Substitutions in a minibinder against a DUF4352 domain-containing protein

The target is a DUF4352 domain-containing protein from Acetobacteraceae.

Target sequence: MTPAPAAAPAAVPVRAQANIPLGVTIVAKSLERGEDAVVVTVIASFDSRATNSVMLANEPTFLRYGEDQRLALRQPSENRDLRIRNGESMEGQLVFPGFLPPETREVTLDFNEGQDASDISAPGLSLRIPLPAAP

Starting binder sequence: GDRIFVLLFEISDDRAVVLVFEVDDDGMFDVLERKKVSKDDADDLVKEYIDEYDAEELKPISDDRALLITKDDTYLFRRDANGNVHIERQ

Modelled complex:
Amino acid sequence: MTPAPAAAPAAVPVRAQANIPLGVTIVAKSLERGEDAVVVTVIASFDSRATNSVMLANEPTFLRYGEDQRLALRQPSENRDLRIRNGESMEGQLVFPGFLPPETREVTLDFNEGQDASDISAPGLSLRIPLPAAP
Amino acid sequence: GDRIFVLLFEISDDRAVVLVFEVDDDGMFDVLERKKVSKDDADDLVKEYIDEYDAEELKPISDDRALLITKDDTYLFRRDANGNVHIERQ
């Protein structure tokens, strides 16, 4: 019996949104359990009266599950700190090397862990993402 | 036009936060660089940023406060114990 090839993981739709008063809004659209990483597709936008850009991953940024388990963001080479310009939005994939347990029903994106939401340039922001039940 | 500043705050352990920011004539800020570094590395980083950005150094008036005085406004920068930086128009 030849083993079947591993199926490619599929992105599942998710619905999660967070905003903070500095002017950041972030929406999670899908989550994919890939072979080596969890990939979250997000849209982030920034609209501010105070500053012309903000960085969402200038401090360590994680996908958290369980009580204190977490996967670190792989900083993208083209936009290492996840900078967003005022008046713009950015859609992209956030890649977290590692694995989620299959029974996981919720994850939290923690941007700029430990930072206050009102920091002028690197605000903290958390986004809870409920995961659908596995079939 | 726009003026560019480098601001160094030491934080409560042996680390520091360094900001490079610009402010335009309307008082809109843009933080171009933000980095937490060891205190031992902070002065060299400040010198590198001043050279790279042709920036002025904004010196804090206390451990956790700096004032930026422009022709029209005064801005208070406050650093908290975790290295967050907040800006308030005075």
């Amino acid at each position: 019996m030849t083993p079947a090839p591993a199926a490619a993981p599929a992105a599942v739709p998710v619905r999660a949104q967070a905003n903070i008063p500095l002017g950041v809004t972030i929406v999670a659209k899908s989550l994919e359990r890939g072979e080596d990483a969890v990939v979250v597709t997000v849209i982030a936008s920034f609209d501010s009266r105070a500053t012309n850009s903000v960085m969402l991953a200038n401090e360590p940024t994680f996908l958290r599950y369980g009580e204190d388990q977490r996967l670190a963001l792989r900083q993208p080479s083209e936009n290492r700190d996840l900078r967003i310009r005022n008046g713009e939005s950015m859609e992209g994939q956030l890649v977290f090397p590692g694995f989620l347990p299959p029974e996981t029903r919720e994850v939290t994106l923690d941007f700029n862990e430990g930072q206050d939401a009102s920091d002028i340039s690197a605000p903290g922001l958390s986004l809870r993402i409920p995961l659908p039940a596995a079939p | 036009g726009d003026r560019i500043f480098v601001l160094l705050f030491e934080i409560s352990d042996d680390r520091a936060v360094v900001l490079v920011f610009e402010v335009d004539d309307d008082g809109m800020f843009d933080v171009l660089e933000r980095k937490k570094v060891s205190k031992d590395d902070a002065d060299d980083l400040v010198k590198e940023y001043i050279d790279e950005y042709d920036a002025e150094e904004l010196k804090p008036i206390s451990d956790d406060r700096a004032l930026l005085i422009t022709k029209d406004d005064t801005y208070l920068f406050r650093r908290d114990a975790n290295g967050n930086v907040h800006i308030e128009r005075q």

All structures are computer models, and all effects on binding are predicted from them rather than measured.

1. F29->Y and E88->P are made in the starting binder, the first reference. F29, in strand 3, forms backbone hydrogen bonds with target A50, T51 and N52; E88, in strand 7, has no stable contact. Compared with the reference, the pair produces looser predicted binding. Y29 keeps those bonds and adds packing against target T51, so the contacts do not explain the loss. Proline may distort the strand at position 88.

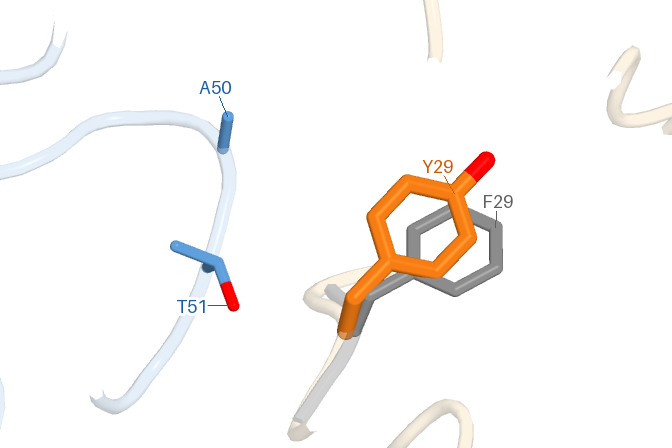
Binder F29->Y near target A50 and T51, with the old side chain gray, the new one orange and target residues blue. The close-ups each come from a single predicted structure, whose polar contacts are dashed; the text goes by what most predictions agree on, which may be fewer bonds.

2. L32->D alters a strand 3 residue whose backbone bonds to target R83, and N84->Q a strand 7 residue that hydrogen-bonds to target Q115 and the D116 backbone. With both, the target is expected to find the binder a far looser partner. D32 only grazes R83, while Q84 shifts to target E59, E113 and G114. The longer amide may overshoot its original partners, though either substitution could be responsible.

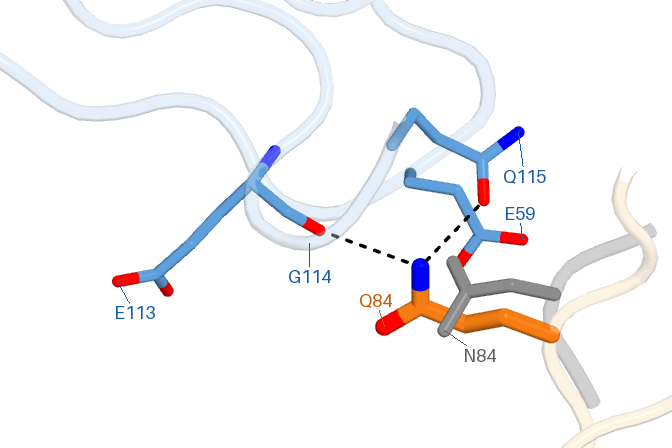
Binder N84->Q near target E59, E113, G114 and Q115, with the old binder overlaid on the new pose.

3. L32->I and R34->K both lie in strand 3. Binder L32 bonds to target R83, while R34 hydrogen-bonds to target N58 and Q115, lies against A122 and forms a salt bridge with E59. The pair greatly weakens predicted affinity. I32 keeps its bond, but K34 retains only the backbone bond to N58 and pairs with target D119 instead. Positive charge alone probably cannot replace arginine's branched hydrogen-bonding group.

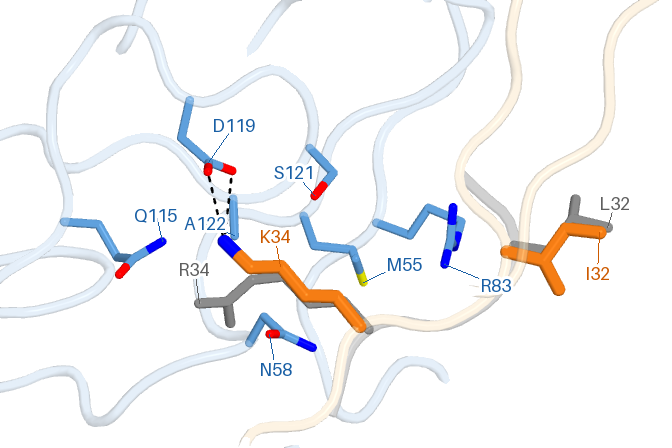
Binder R34->K and L32->I near target N58, R83, Q115 and D119.

4. M28->D replaces a strand 3 side chain lying along target R49 to N52, and N84->M removes the amide bonded to target Q115 and D116. Modelled binding is much looser than for the reference. D28 scarcely reaches N52, and M84 rests against target E59, G114 and Q115 without hydrogen bonds. Lost packing and lost polar contacts may both contribute.

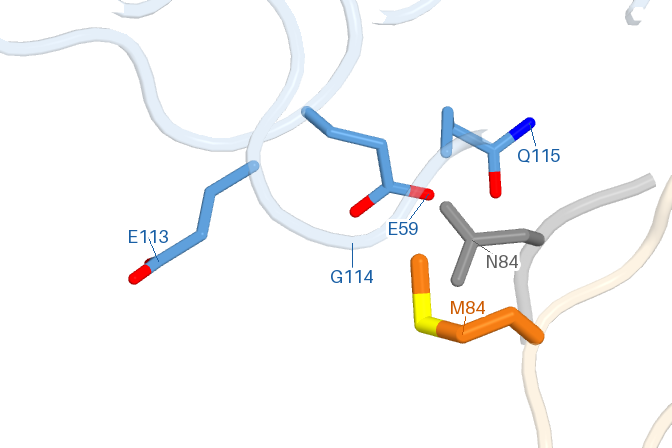
Binder N84->M near target E59, G114 and Q115, with the old binder overlaid on the new pose.

5. V31->N and V85->N make two valines polar. Binder V31, in strand 3, touches target S121 and bonds through its backbone to R83; the V85 backbone, in strand 7, bonds to target D119 and I120. The target is predicted to find this variant a far looser partner. Those bonds persist, and N31 adds others to target T51, S53, I120 and S121, but binder R34 and N84 lose theirs to target Q115. The new bonds may not repay the cost of desolvating asparagine and losing strand-favoring valines.

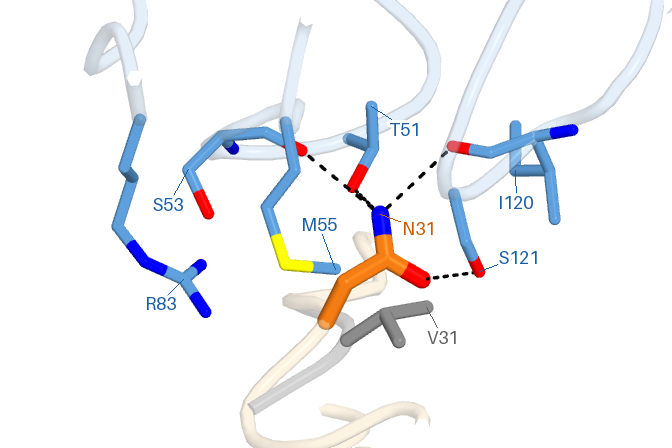
Binder V31->N near target T51, S53, I120 and S121.

6. K36->R changes a strand 3 residue salt-bridged to target E59, and N84->A truncates the side chain bonded to target Q115 and D116. Together they sharply weaken computed affinity. R36 keeps the bridge, but A84 merely touches E59, and binder L32 and R34 lose their backbone bonds to the target. The missing polar group at 84 is a plausible cause, although it is not isolated.

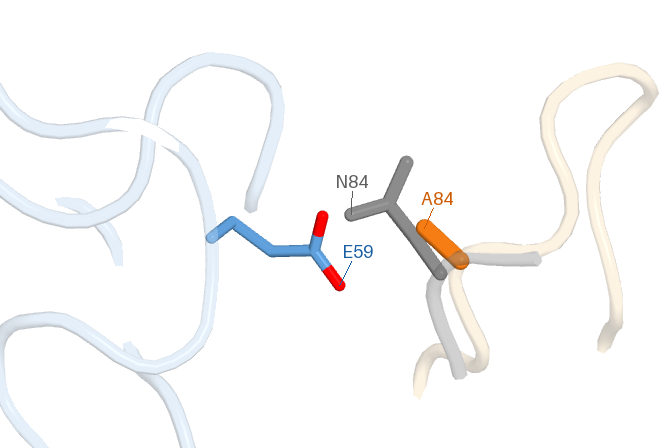
Binder N84->A near target E59, with the old binder overlaid on the new pose.

7. M28->S shortens the side chain covering target R49 to N52, and D30->I replaces a strand 3 aspartate that hydrogen-bonds to target S53 and pairs with target R85. Relative to the reference, predicted binding is far looser. The complex cannot be modelled reliably, so the new contacts are unknown. Serine presumably offers too little surface, and isoleucine cannot make aspartate's polar interactions.

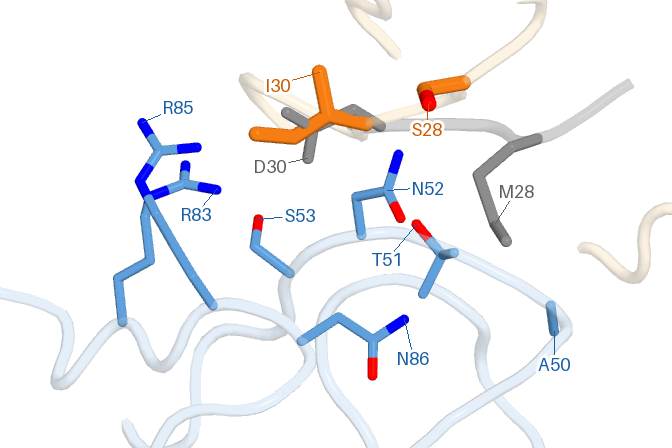
Binder D30->I and M28->S with target A50 to S53, R83 and R85.

8. F29->I alters the residue whose backbone pairs with target A50 and N52, and N84->S shortens the one bonded to target Q115 and D116. The target is expected to find this binder a tighter partner, and it becomes the reference. I29 keeps only the N52 pairing, while S84 preserves both hydrogen bonds, unlike glutamine, methionine or alanine. A short polar side chain seems to suit this target loop, and β-branched isoleucine may stabilize strand 3, but their contributions cannot be separated.

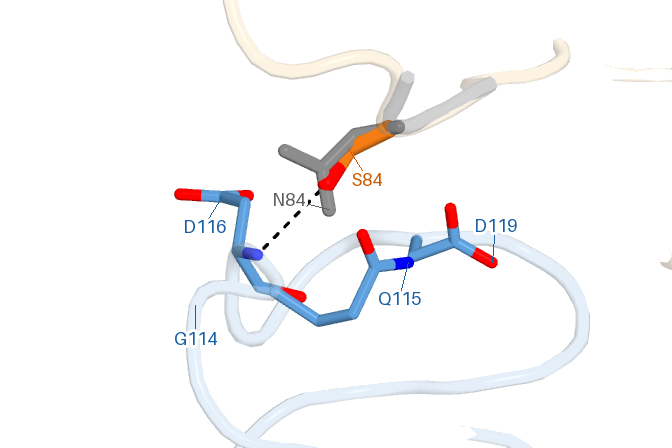
Binder N84->S near target G114, Q115, D116 and D119.

9. R34->S removes the arginine reaching target N58, E59, Q115 and A122, and V85->A trims a residue backbone-bonded to target D119 and I120. The pair weakens predicted affinity relative to the new reference. A85 keeps its bonds and touches I120, whereas S34 holds only the backbone bond to N58, and binder K36 loses its bridge to E59. Loss of this polar network is the likely cause.

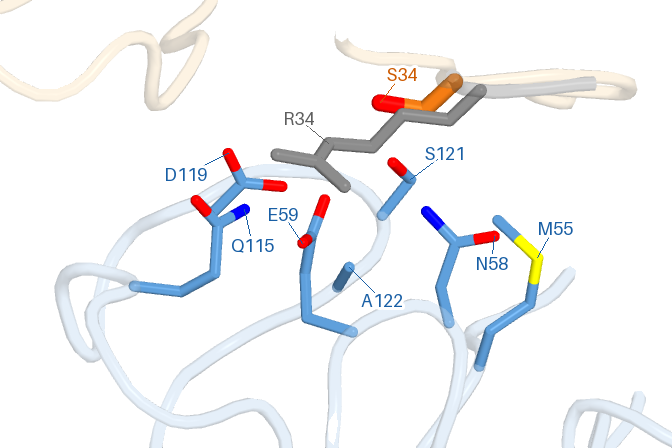
Binder R34->S near target N58, E59, Q115 and A122.

10. L19->Y and D24->L lie in strand 2, where L19 brushes target S121 and D24 hydrogen-bonds to target N52. They produce looser modelled binding than the reference. Y19 bonds to target D119 and touches I120, while L24 only rests against N52. Binder M28 loses contact with N52, and D30 its bond to the target S53 backbone, so disturbance there may outweigh the tyrosine's gains.

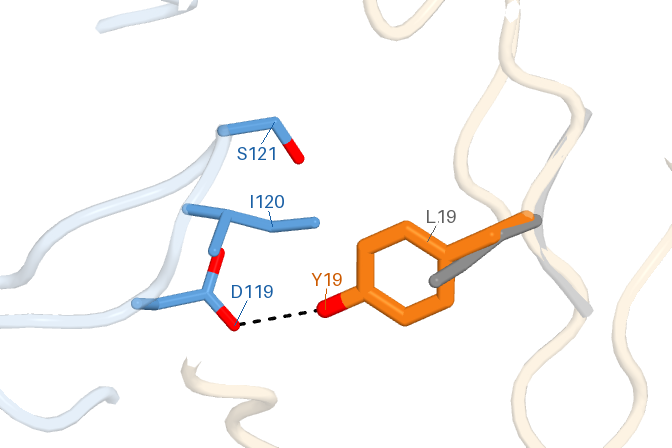
Binder L19->Y near target D119, I120 and S121.

11. V31->E puts a charge where valine touches target I120 and S121, and V85->H enlarges the residue backbone-bonded to target D119 and I120. The target is predicted to find this a much looser partner. E31 bonds to S121 but leaves I120, H85 keeps its backbone bonds, and binder I29 no longer pairs with target N52. As in variant 5, compact nonpolar residues appear preferable at one or both positions.

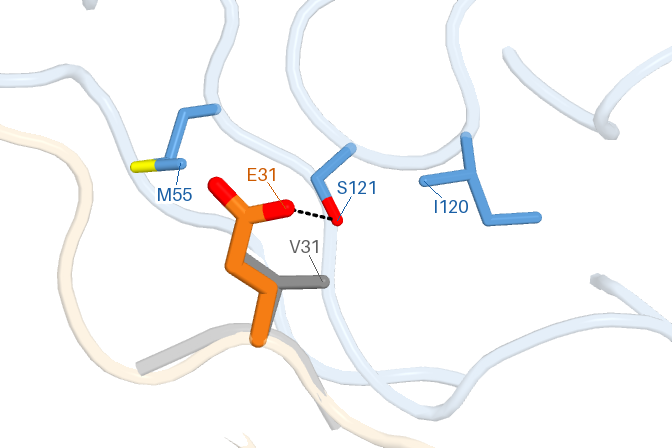
Binder V31->E near target M55, I120 and S121.

12. D24->S shortens the residue bonded to target N52, and N82->Q lengthens a binder loop residue that skims target G114 and Q115. The pair leaves predicted affinity about as it is, and the reference is retained. S24 makes only marginal contact with N52, and Q82 stays peripheral. The hydrogen bond from position 24 therefore seems dispensable.

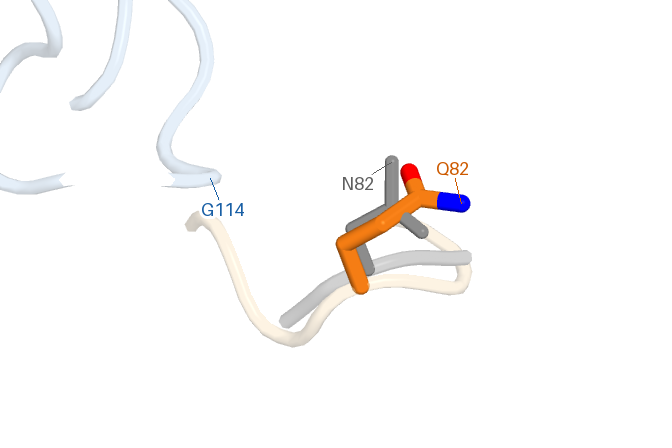
Binder N82->Q near target G114.

13. D30->N neutralizes the partner of target R85, and R34->E reverses the charge facing target E59. Against the reference, computed binding is far looser. N30 keeps its hydrogen bonds to target S53, but both salt bridges vanish. E34 bonds to target Q115 and S121 yet lies near the acidic D119. Lost attraction and added repulsion probably combine.

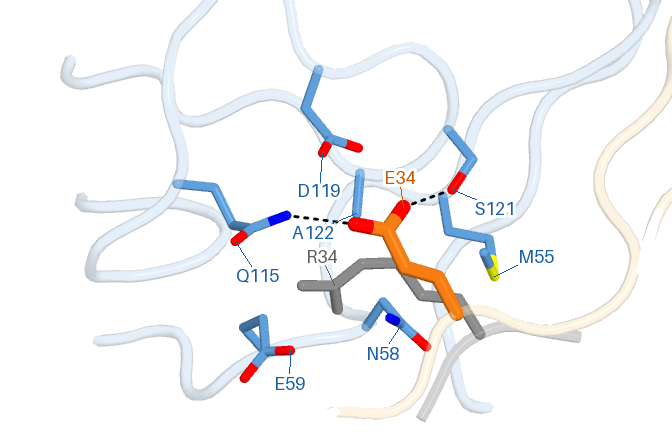
Binder R34->E near target E59, Q115, D119 and S121.

14. R34->T replaces the arginine spanning target N58, E59, Q115 and A122, while V85->H again alters the residue paired with target I120. The target is expected to find the variant a far looser partner. Both positions keep their backbone bonds, and T34 bonds to target S121, but arginine's side-chain network disappears. That loss fits the other position 34 variants, although histidine may add to it.

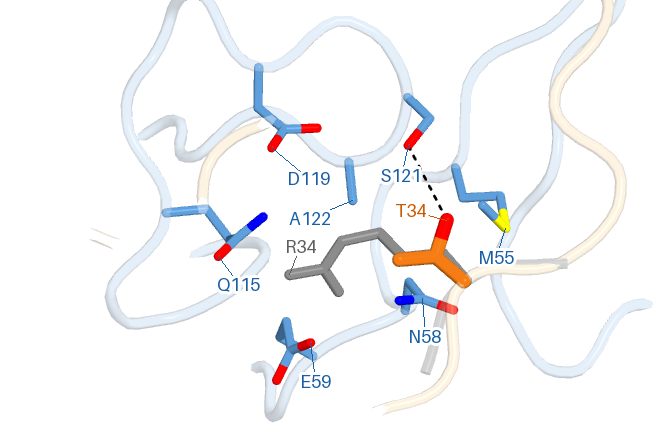
Binder R34->T near target N58, E59, Q115 and S121.

15. K36->R changes a lysine that now contacts both target E59 and Q115, and I87->V trims a strand 7 residue lying against target I120. The pair improves predicted affinity, and this variant becomes the reference. Both residues keep their predecessors' contacts, and binder I29 gains a backbone bond to target T51, so the contacts explain little. The result suggests that arginine at 36 was not the main liability in variant 6.

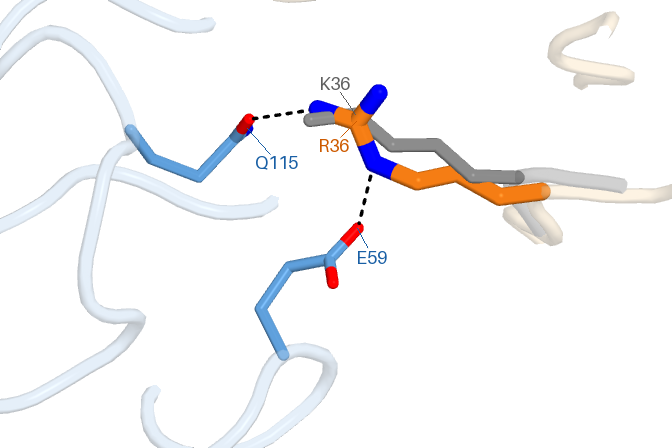
Binder K36->R near target E59 and Q115.

16. D73->H alters a binder loop residue with no persistent target contact, and H86->P a strand 7 residue touching target D116 and S118. Predicted binding is roughly equivalent to that of the reference, which is retained. H73 stays uninvolved and P86 touches only S118, while binder I29 and R89 gain bonds to the backbones of target A50 and R49, respectively. These gains may offset the lost contact.

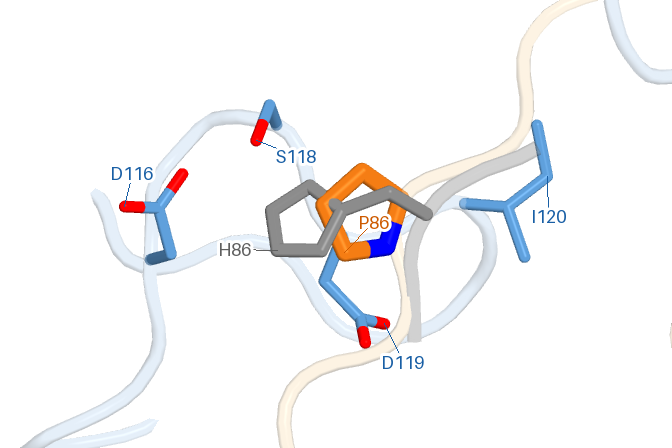
Binder H86->P near target D116, S118, D119 and I120.

The best design by prediction is variant 15, which carries F29->I, K36->R, N84->S and I87->V.

Final binder sequence: GDRIFVLLFEISDDRAVVLVFEVDDDGMIDVLERKRVSKDDADDLVKEYIDEYDAEELKPISDDRALLITKDDTYLFRRDANGSVHVERQ

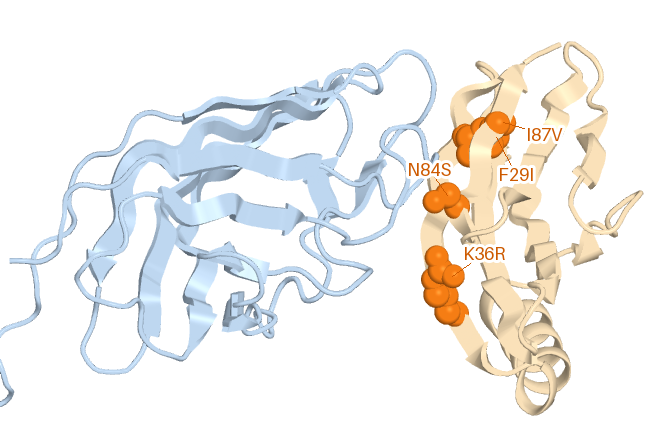
The final complex, with the target pale blue, the binder pale orange and side chains that differ from the start as orange spheres.

The predictions favor a binder whose strands 3 and 7 make backbone hydrogen bonds to the target through positions 29, 31, 32, 34 and 85. Side-chain preferences are inferred, since every substitution comes paired with another. The most consistent are arginine at 34, reaching target N58, E59 and Q115, and a short polar residue at 84, bonding to target Q115 and D116. The favored design also has methionine at 28 along the target's R49 to N52 loop, aspartate at 30 opposite target R85, arginine at 36 opposite target E59, and β-branched nonpolar residues at 29, 31, 85 and 87. Binder positions 73, 82 and 86 appear more tolerant.

The predictions disfavor replacing binder R34, even with lysine, shortening M28, removing the charge at 30, placing long or nonpolar residues at 84, and making 31 and 85 polar together, even when doing so adds hydrogen bonds.